The target was 7,8-dihydroneopterin aldolase from a Gammaproteobacteria bacterium.

Target sequence: MRIEIERLRVDATIGAYAEERLIEQTLWLDITLDYEAELATATDTFEHAVDYDALTRRLSAYVKESKFVLIETAAKRCCDFLFESFPVRSVTVVVSKPSALERAETVRAIAQKPDQ

Starting minibinder sequence: SLGYLLDFLARNGERLKKLLEKDPKNKEKVERHFELFAKQVELFNKKEEIKAKIKSGEDVEKNKKEKAKLLKQMAIIFMEMFKLIQEVKASS

Predicted starting complex, target first:
Amino acid sequence: MRIEIERLRVDATIGAYAEERLIEQTLWLDITLDYEAELATATDTFEHAVDYDALTRRLSAYVKESKFVLIETAAKRCCDFLFESFPVRSVTVVVSKPSALERAETVRAIAQKPDQ
Amino acid sequence: SLGYLLDFLARNGERLKKLLEKDPKNKEKVERHFELFAKQVELFNKKEEIKAKIKSGEDVEKNKKEKAKLLKQMAIIFMEMFKLIQEVKASS
């Protein structure tokens, strides 16, 4: 089973410049989860072992509280956080910072757990 | 394979032990987690044996029913363990 959460909006402190440390900027998170559906189908119940509402709330809070400097660090730490917190086979996190470069629409950092 | 779920439970079990070293108030919940972990390992091993019998063609219909029963037991125990992990982390 694969679940994709597209364009989760998180307004958080991100960046190394002094002015960036004082403000929030929009980050877009794309999350891919892989897990076995075998247990969920065995109970034929609405199970919340991977509760997407809880996942997005907790991840958003984690990013806001962390005040990351680098989007590379944010992507890696978000993957670590999700992989520890939820019963998934694998997780991929893409962190997009559209304000990072004047001449580019966005910059993305991609991390996954387990590491390849 | 459901092996990654055992890995998840084991990693969180080690985290719970570390939290208990700082604050023992969740001792009973952590002990319950490890009791249930031992049961999950037992159920996982039984499920793997039944899976092999099904693959070899041994009593396929009977073994499919038994596999479904084991999966249901594993799911129920997993949900209790996941709840325990969340409760200990939230109160620590």

All structures and outcomes here were computed, and none was confirmed by experiment.

## Round 1: Position 4

Tyr4→Asp replaced a ring in the binder's first helix that lay against target Tyr35, Glu36, Val88 and Arg89 and hydrogen-bonded to the Glu36 backbone. With this edit applied, predicted binding fell sharply, and the starting design remained the current lead. No reliable complex emerged. Aspartate was probably too short to cover the patch, and brought negative charge near Glu36.

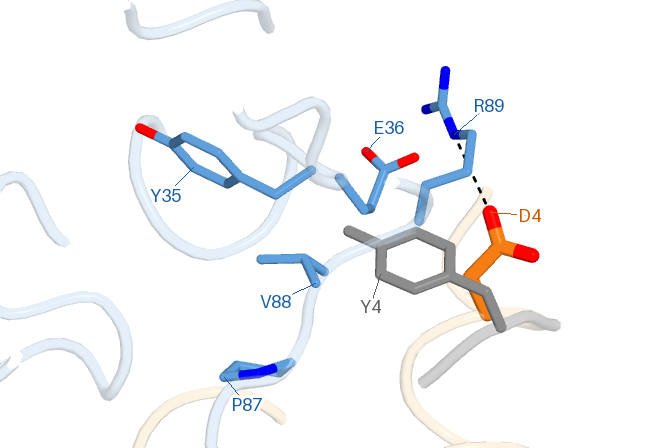
Tyr4→Asp near target Tyr35, Glu36 and Arg89, with the old side chain gray, the new one orange and target residues blue. In every panel, a dashed line is a polar contact in that particular model; the text follows the consensus of the predictions, so the two can differ.

## Round 2: Positions 2, 11, 12 and 15

Leu2→Ala, Arg11→Gln, Asn12→Tyr and Arg15→His came together. Leu2 had touched target Glu36 and Leu39, Arg11 and Asn12 had bonded to the target backbone at Phe83 and Glu84 respectively, and Arg15 had paired with Glu84's charge. Grafting these edits onto the current lead greatly loosened its predicted grip. The binder could not be placed with confidence, and no single edit could be blamed.

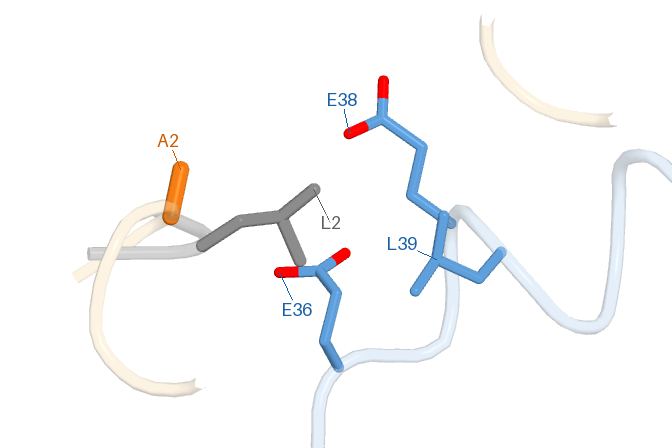
Leu2→Ala near target Glu36, Glu38 and Leu39.

## Round 3: Positions 1, 15, 75 and 89

Ser1→Lys, Arg15→Tyr, Ala75→Met and Lys89→Met altered residues that had, respectively, made a backbone hydrogen bond with target Glu36, formed a salt bridge with Glu84, touched Leu39 and grazed Glu84. The computed verdict was reduced binding. Met75 reached target Glu38 and Leu39, but Lys1 made only glancing contact, and Tyr15 and Met89 found no lasting partner. Removing positive charge near Glu84 may have contributed.

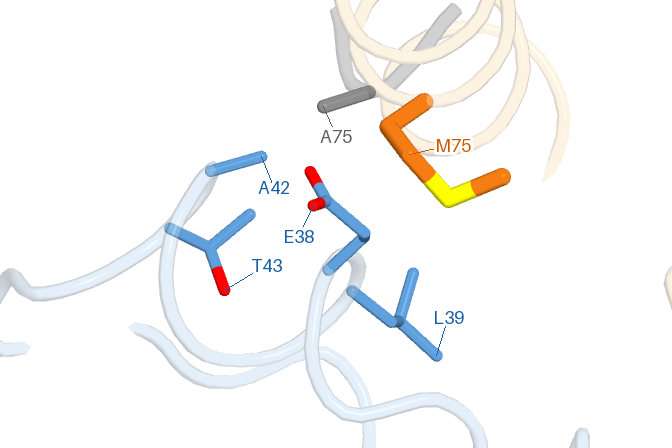
Ala75→Met near target Glu38, Leu39, Ala42 and Thr43.

## Round 4: Position 89

Lys89→Arg changed a residue in the binder's third helix that only brushed target Glu84. With it applied, binding was presumably about the same, and the edit was not kept. The arginine lay near target Arg58, where like charges would offer no attraction.

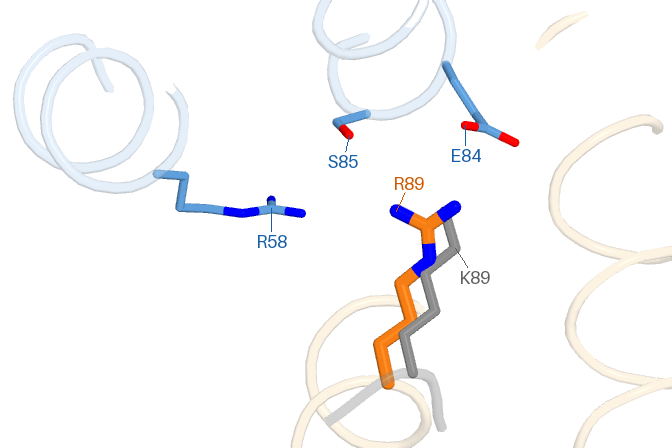
Lys89→Arg near target Arg58, Glu84 and Ser85.

## Round 5: Positions 8 and 12

Phe8→Trp and Asn12→Gln enlarged neighbors on the binder's first helix. Phe8 had rested on target Ser85, Phe86 and Pro87, while Asn12 had bonded to the Glu84 backbone. Grafting in the pair improved the predicted grip, and this design became the current lead.

Trp8 kept the packing and added hydrogen bonds to the target backbone at Glu84 and Phe86. Gln12 engaged both backbone and side chain of Glu84. The indole NH and longer amide plausibly suited the exposed oxygens where this target helix ends, though their contributions were not separated.

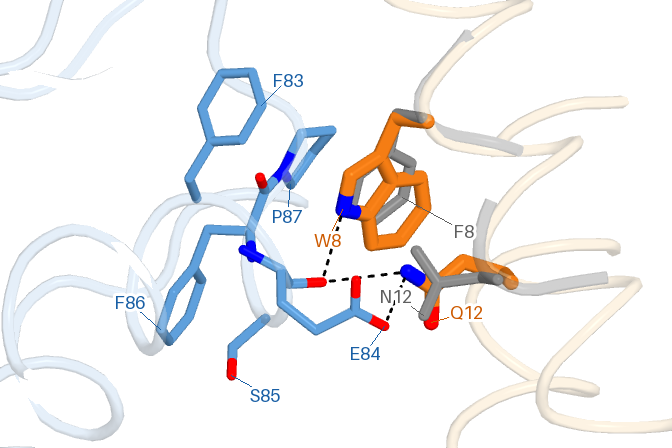
Phe8→Trp and Asn12→Gln near target Glu84, Ser85, Phe86 and Pro87.

## Round 6: Positions 11 and 12

Arg11→Ile and Gln12→Asn came next. In the current lead, Arg11 lay on target Phe83 and formed a salt bridge with Glu84, to which Gln12 hydrogen-bonded. The verdict was weaker predicted binding. Ile11 had no consistent contact and Asn12 scarcely reached Glu84, suggesting that this site favored long polar side chains.

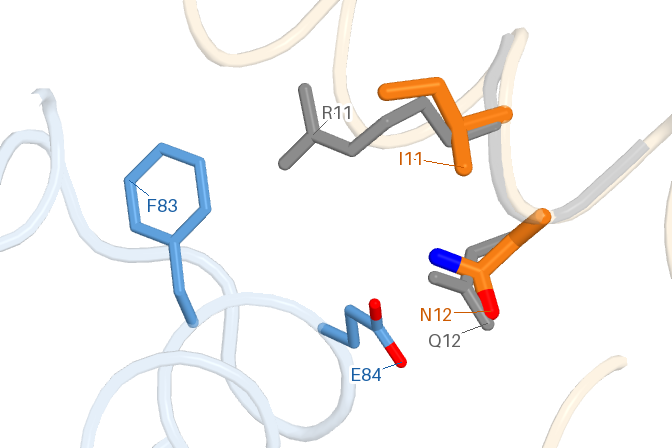
Arg11→Ile and Gln12→Asn near target Phe83 and Glu84.

## Round 7: Position 4

Tyr4→Gln exchanged the ring spanning target Tyr35, Glu36, Val88 and Arg89 for a neutral amide. With this edit applied, binding was predicted to be far weaker. Gln4 touched and hydrogen-bonded to Arg89 alone. Since both glutamine and aspartate fared badly, losing the tyrosine probably mattered more than the replacement's charge.

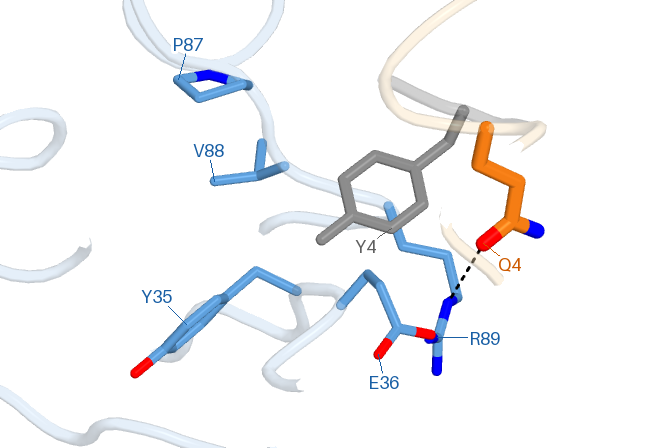
Tyr4→Gln near target Tyr35, Glu36, Val88 and Arg89.

## Round 8: Position 75

Ala75→Gly removed a methyl group on the binder's third helix that sat against target Leu39 and Thr43. Grafting it onto the current lead tightened the modelled grip, and the edit was carried forward. Gly75 only skimmed those residues. The contacts did not explain the gain, though less bulk may have let the helix settle more comfortably.

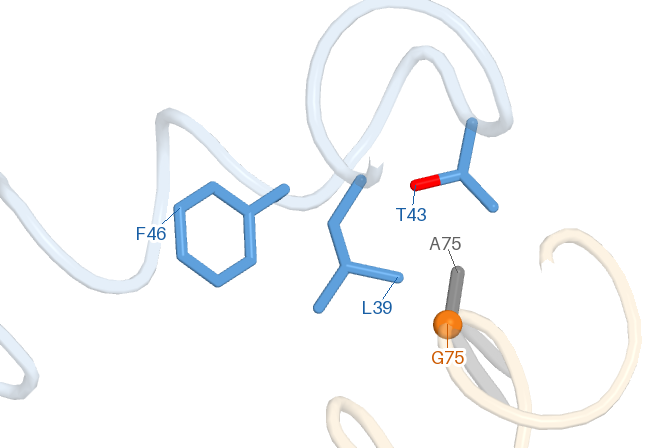
Ala75→Gly near target Leu39, Thr43 and Phe46.

## Round 9: Position 5

Leu5→Met changed a binder side chain nestled against target Phe46 and Pro87. The computed verdict was reduced binding. Met5 retained Phe46 but lost Pro87, so branched leucine seemingly filled this nonpolar space better than flexible methionine.

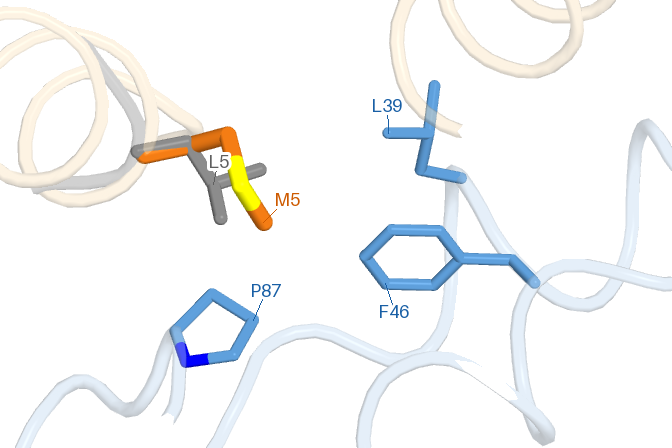
Leu5→Met near target Leu39, Phe46 and Pro87.

## Round 10: Positions 51 and 82

Lys51→Ala and Phe82→Tyr were combined. Lys51 had no regular target contact, whereas Phe82 leaned on target Ala49. With both applied, binding was presumably reduced. Ala51 stayed out of contact and Tyr82 hardly met Ala49. The added hydroxyl may have shifted the ring, although an indirect effect of Ala51 remained possible.

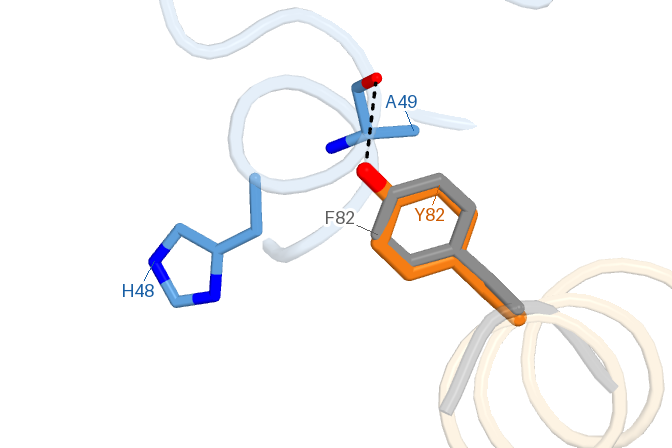
Phe82→Tyr near target His48 and Ala49.

## Round 11: Positions 8 and 14

Trp8→Phe accompanied Glu14→Ala. Trp8 had covered target Ser85 through Pro87 and bonded to the Glu84 and Phe86 backbone, while Glu14 had no steady partner on the target. Grafting in these edits greatly loosened the predicted grip. Phe8 preserved the packing but not the hydrogen bonds, and binder Gln12 lost its bond to the Glu84 side chain. Those losses likely mattered, though Ala14, still out of contact, may have shared responsibility.

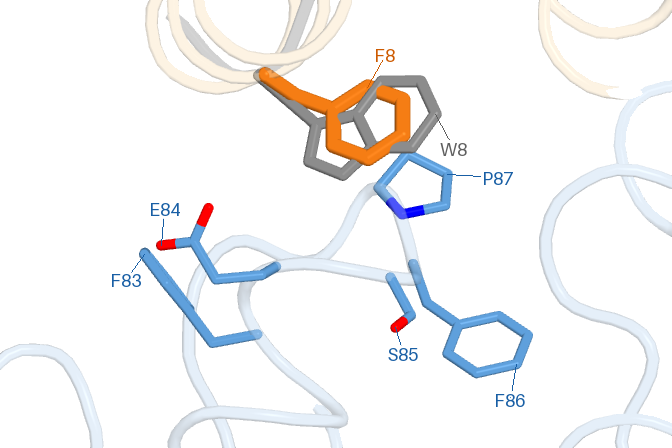
Trp8→Phe near target Glu84, Ser85, Phe86 and Pro87.

## Round 12: Positions 40, 77, 82 and 83

Gln40→Phe, Ile77→Asn, Phe82→Trp and Lys83→Ser were made together. Of the old residues, only Phe82 consistently touched the target, at Ala49. The verdict was improved predicted binding, and all four entered the current lead. Trp82 also rested on Ala49, while the others remained off the interface. A broader ring may have helped, but the contacts did not reveal which edit deserved credit.

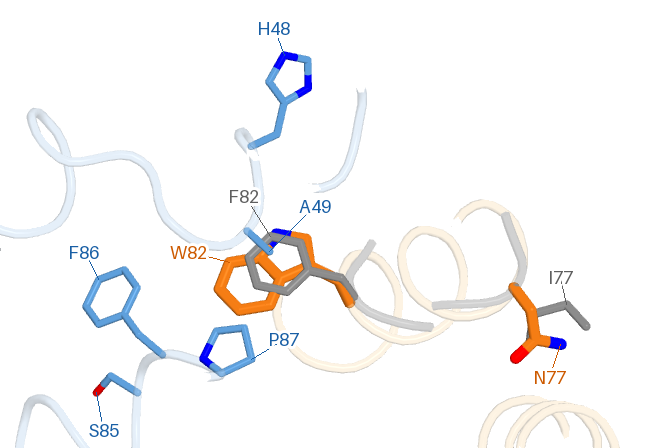
Phe82→Trp and Ile77→Asn, shown with target His48, Ala49, Phe86 and Pro87.

## Round 13: Position 71

Leu71→Ile reshaped a third-helix side chain lying against target Glu38. With it applied, predicted binding was essentially maintained, and the current lead kept leucine. Ile71 made the same contact, suggesting that either branching pattern served.

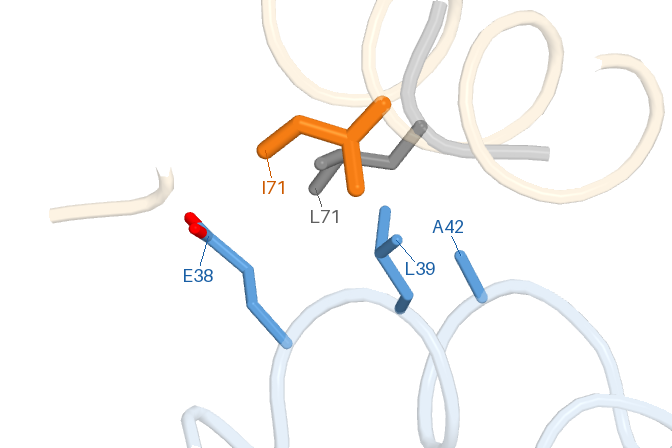
Leu71→Ile near target Glu38, Leu39 and Ala42.

## Round 14: Positions 2, 5, 11 and 71

Leu2→Pro, Leu5→Phe, Arg11→Gly and Leu71→Ile were combined. Leu2, Arg11 and Leu71 had touched target Glu36, Phe83 and Glu38 respectively, and Leu5 now lightly met Leu39, Phe46 and Pro87. Grafting in the set severely loosened the predicted grip. No dependable binding arrangement was found. Because Ile71 alone had been tolerated, suspicion fell on the other edits, which could have distorted or crowded the first helix.

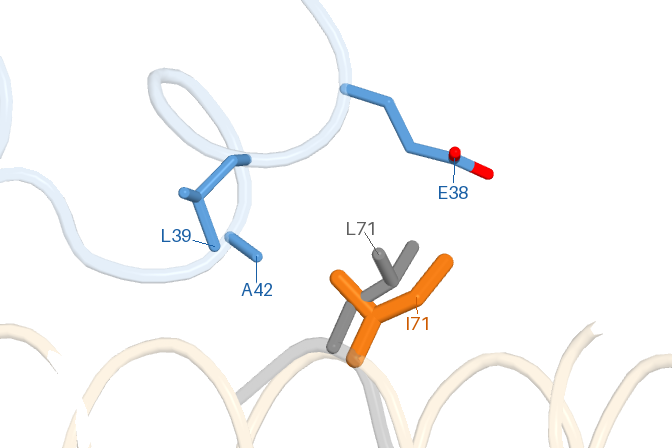
Leu71→Ile beside target Glu38, Leu39 and Ala42.

## Round 15: Position 78

Phe78→Leu shrank a third-helix residue that pressed against target Phe46 and Pro87. The computed verdict was weaker binding. Leu78 merely grazed Leu39, and binder Trp82 shifted from target Ala49 to Phe86. The aromatic ring apparently supplied reach that leucine lacked.

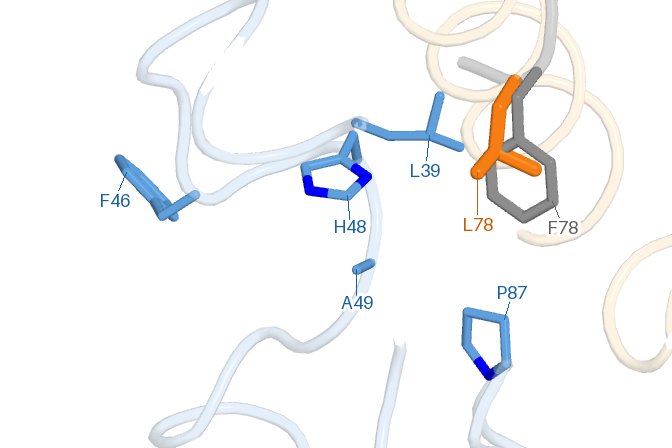
Phe78→Leu near target Leu39, Phe46, Ala49 and Pro87.

## Round 16: Positions 8 and 71

Trp8→Phe was paired with Leu71→Ile. Trp8 had packed against target Phe86 and Pro87 and bonded to the Glu84 and Phe86 backbone, while Leu71 had touched Glu38. With both applied, binding was presumably reduced. Both new residues packed much as before, but position 8 lost its hydrogen bonds and binder Lys67 lost its salt bridge with Glu38. Since Ile71 alone had changed little, the missing indole was the likelier cause.

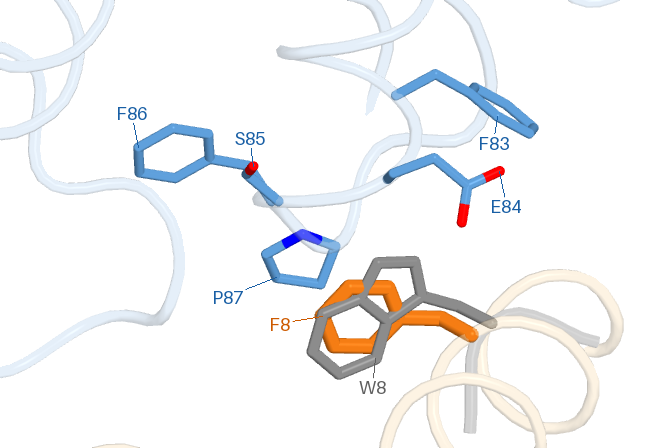
Trp8→Phe beside target Glu84, Ser85, Phe86 and Pro87.

## What the predictions favored

The best design came from round 12, with a confidently modelled interface and far better predicted binding than the start. It carried Phe8→Trp, Asn12→Gln, Gln40→Phe, Ala75→Gly, Ile77→Asn, Phe82→Trp and Lys83→Ser.

Final sequence: SLGYLLDWLARQGERLKKLLEKDPKNKEKVERHFELFAKFVELFNKKEEIKAKIKSGEDVEKNKKEKAKLLKQMGINFMEMWSLIQEVKASS

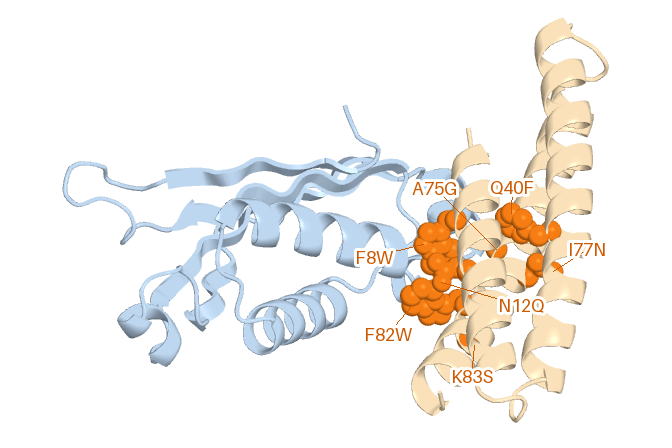
The final complex, with the target pale blue, the binder pale orange and side chains that differ from the start as orange spheres.

On the binder's first helix, the predictions favored tyrosine at 4 to span target Tyr35, Glu36, Val88 and Arg89, leucine at 5, and tryptophan at 8 to combine packing on Phe86 and Pro87 with backbone hydrogen bonding. Long polar or basic residues (Arg11, Gln12, Arg15 and Lys89) suited the region around target Glu84, although most of that evidence came from combined edits.

On the third helix, they favored phenylalanine at 78 against target Phe46 and Pro87, glycine at 75 and, less certainly, tryptophan at 82 over Ala49. Leucine or isoleucine served at 71, with Lys67 pairing with target Glu38. They disfavored smaller polar residues at 4, methionine at 5, phenylalanine at 8, leucine at 78, and stripping away the binder's partners for Glu84.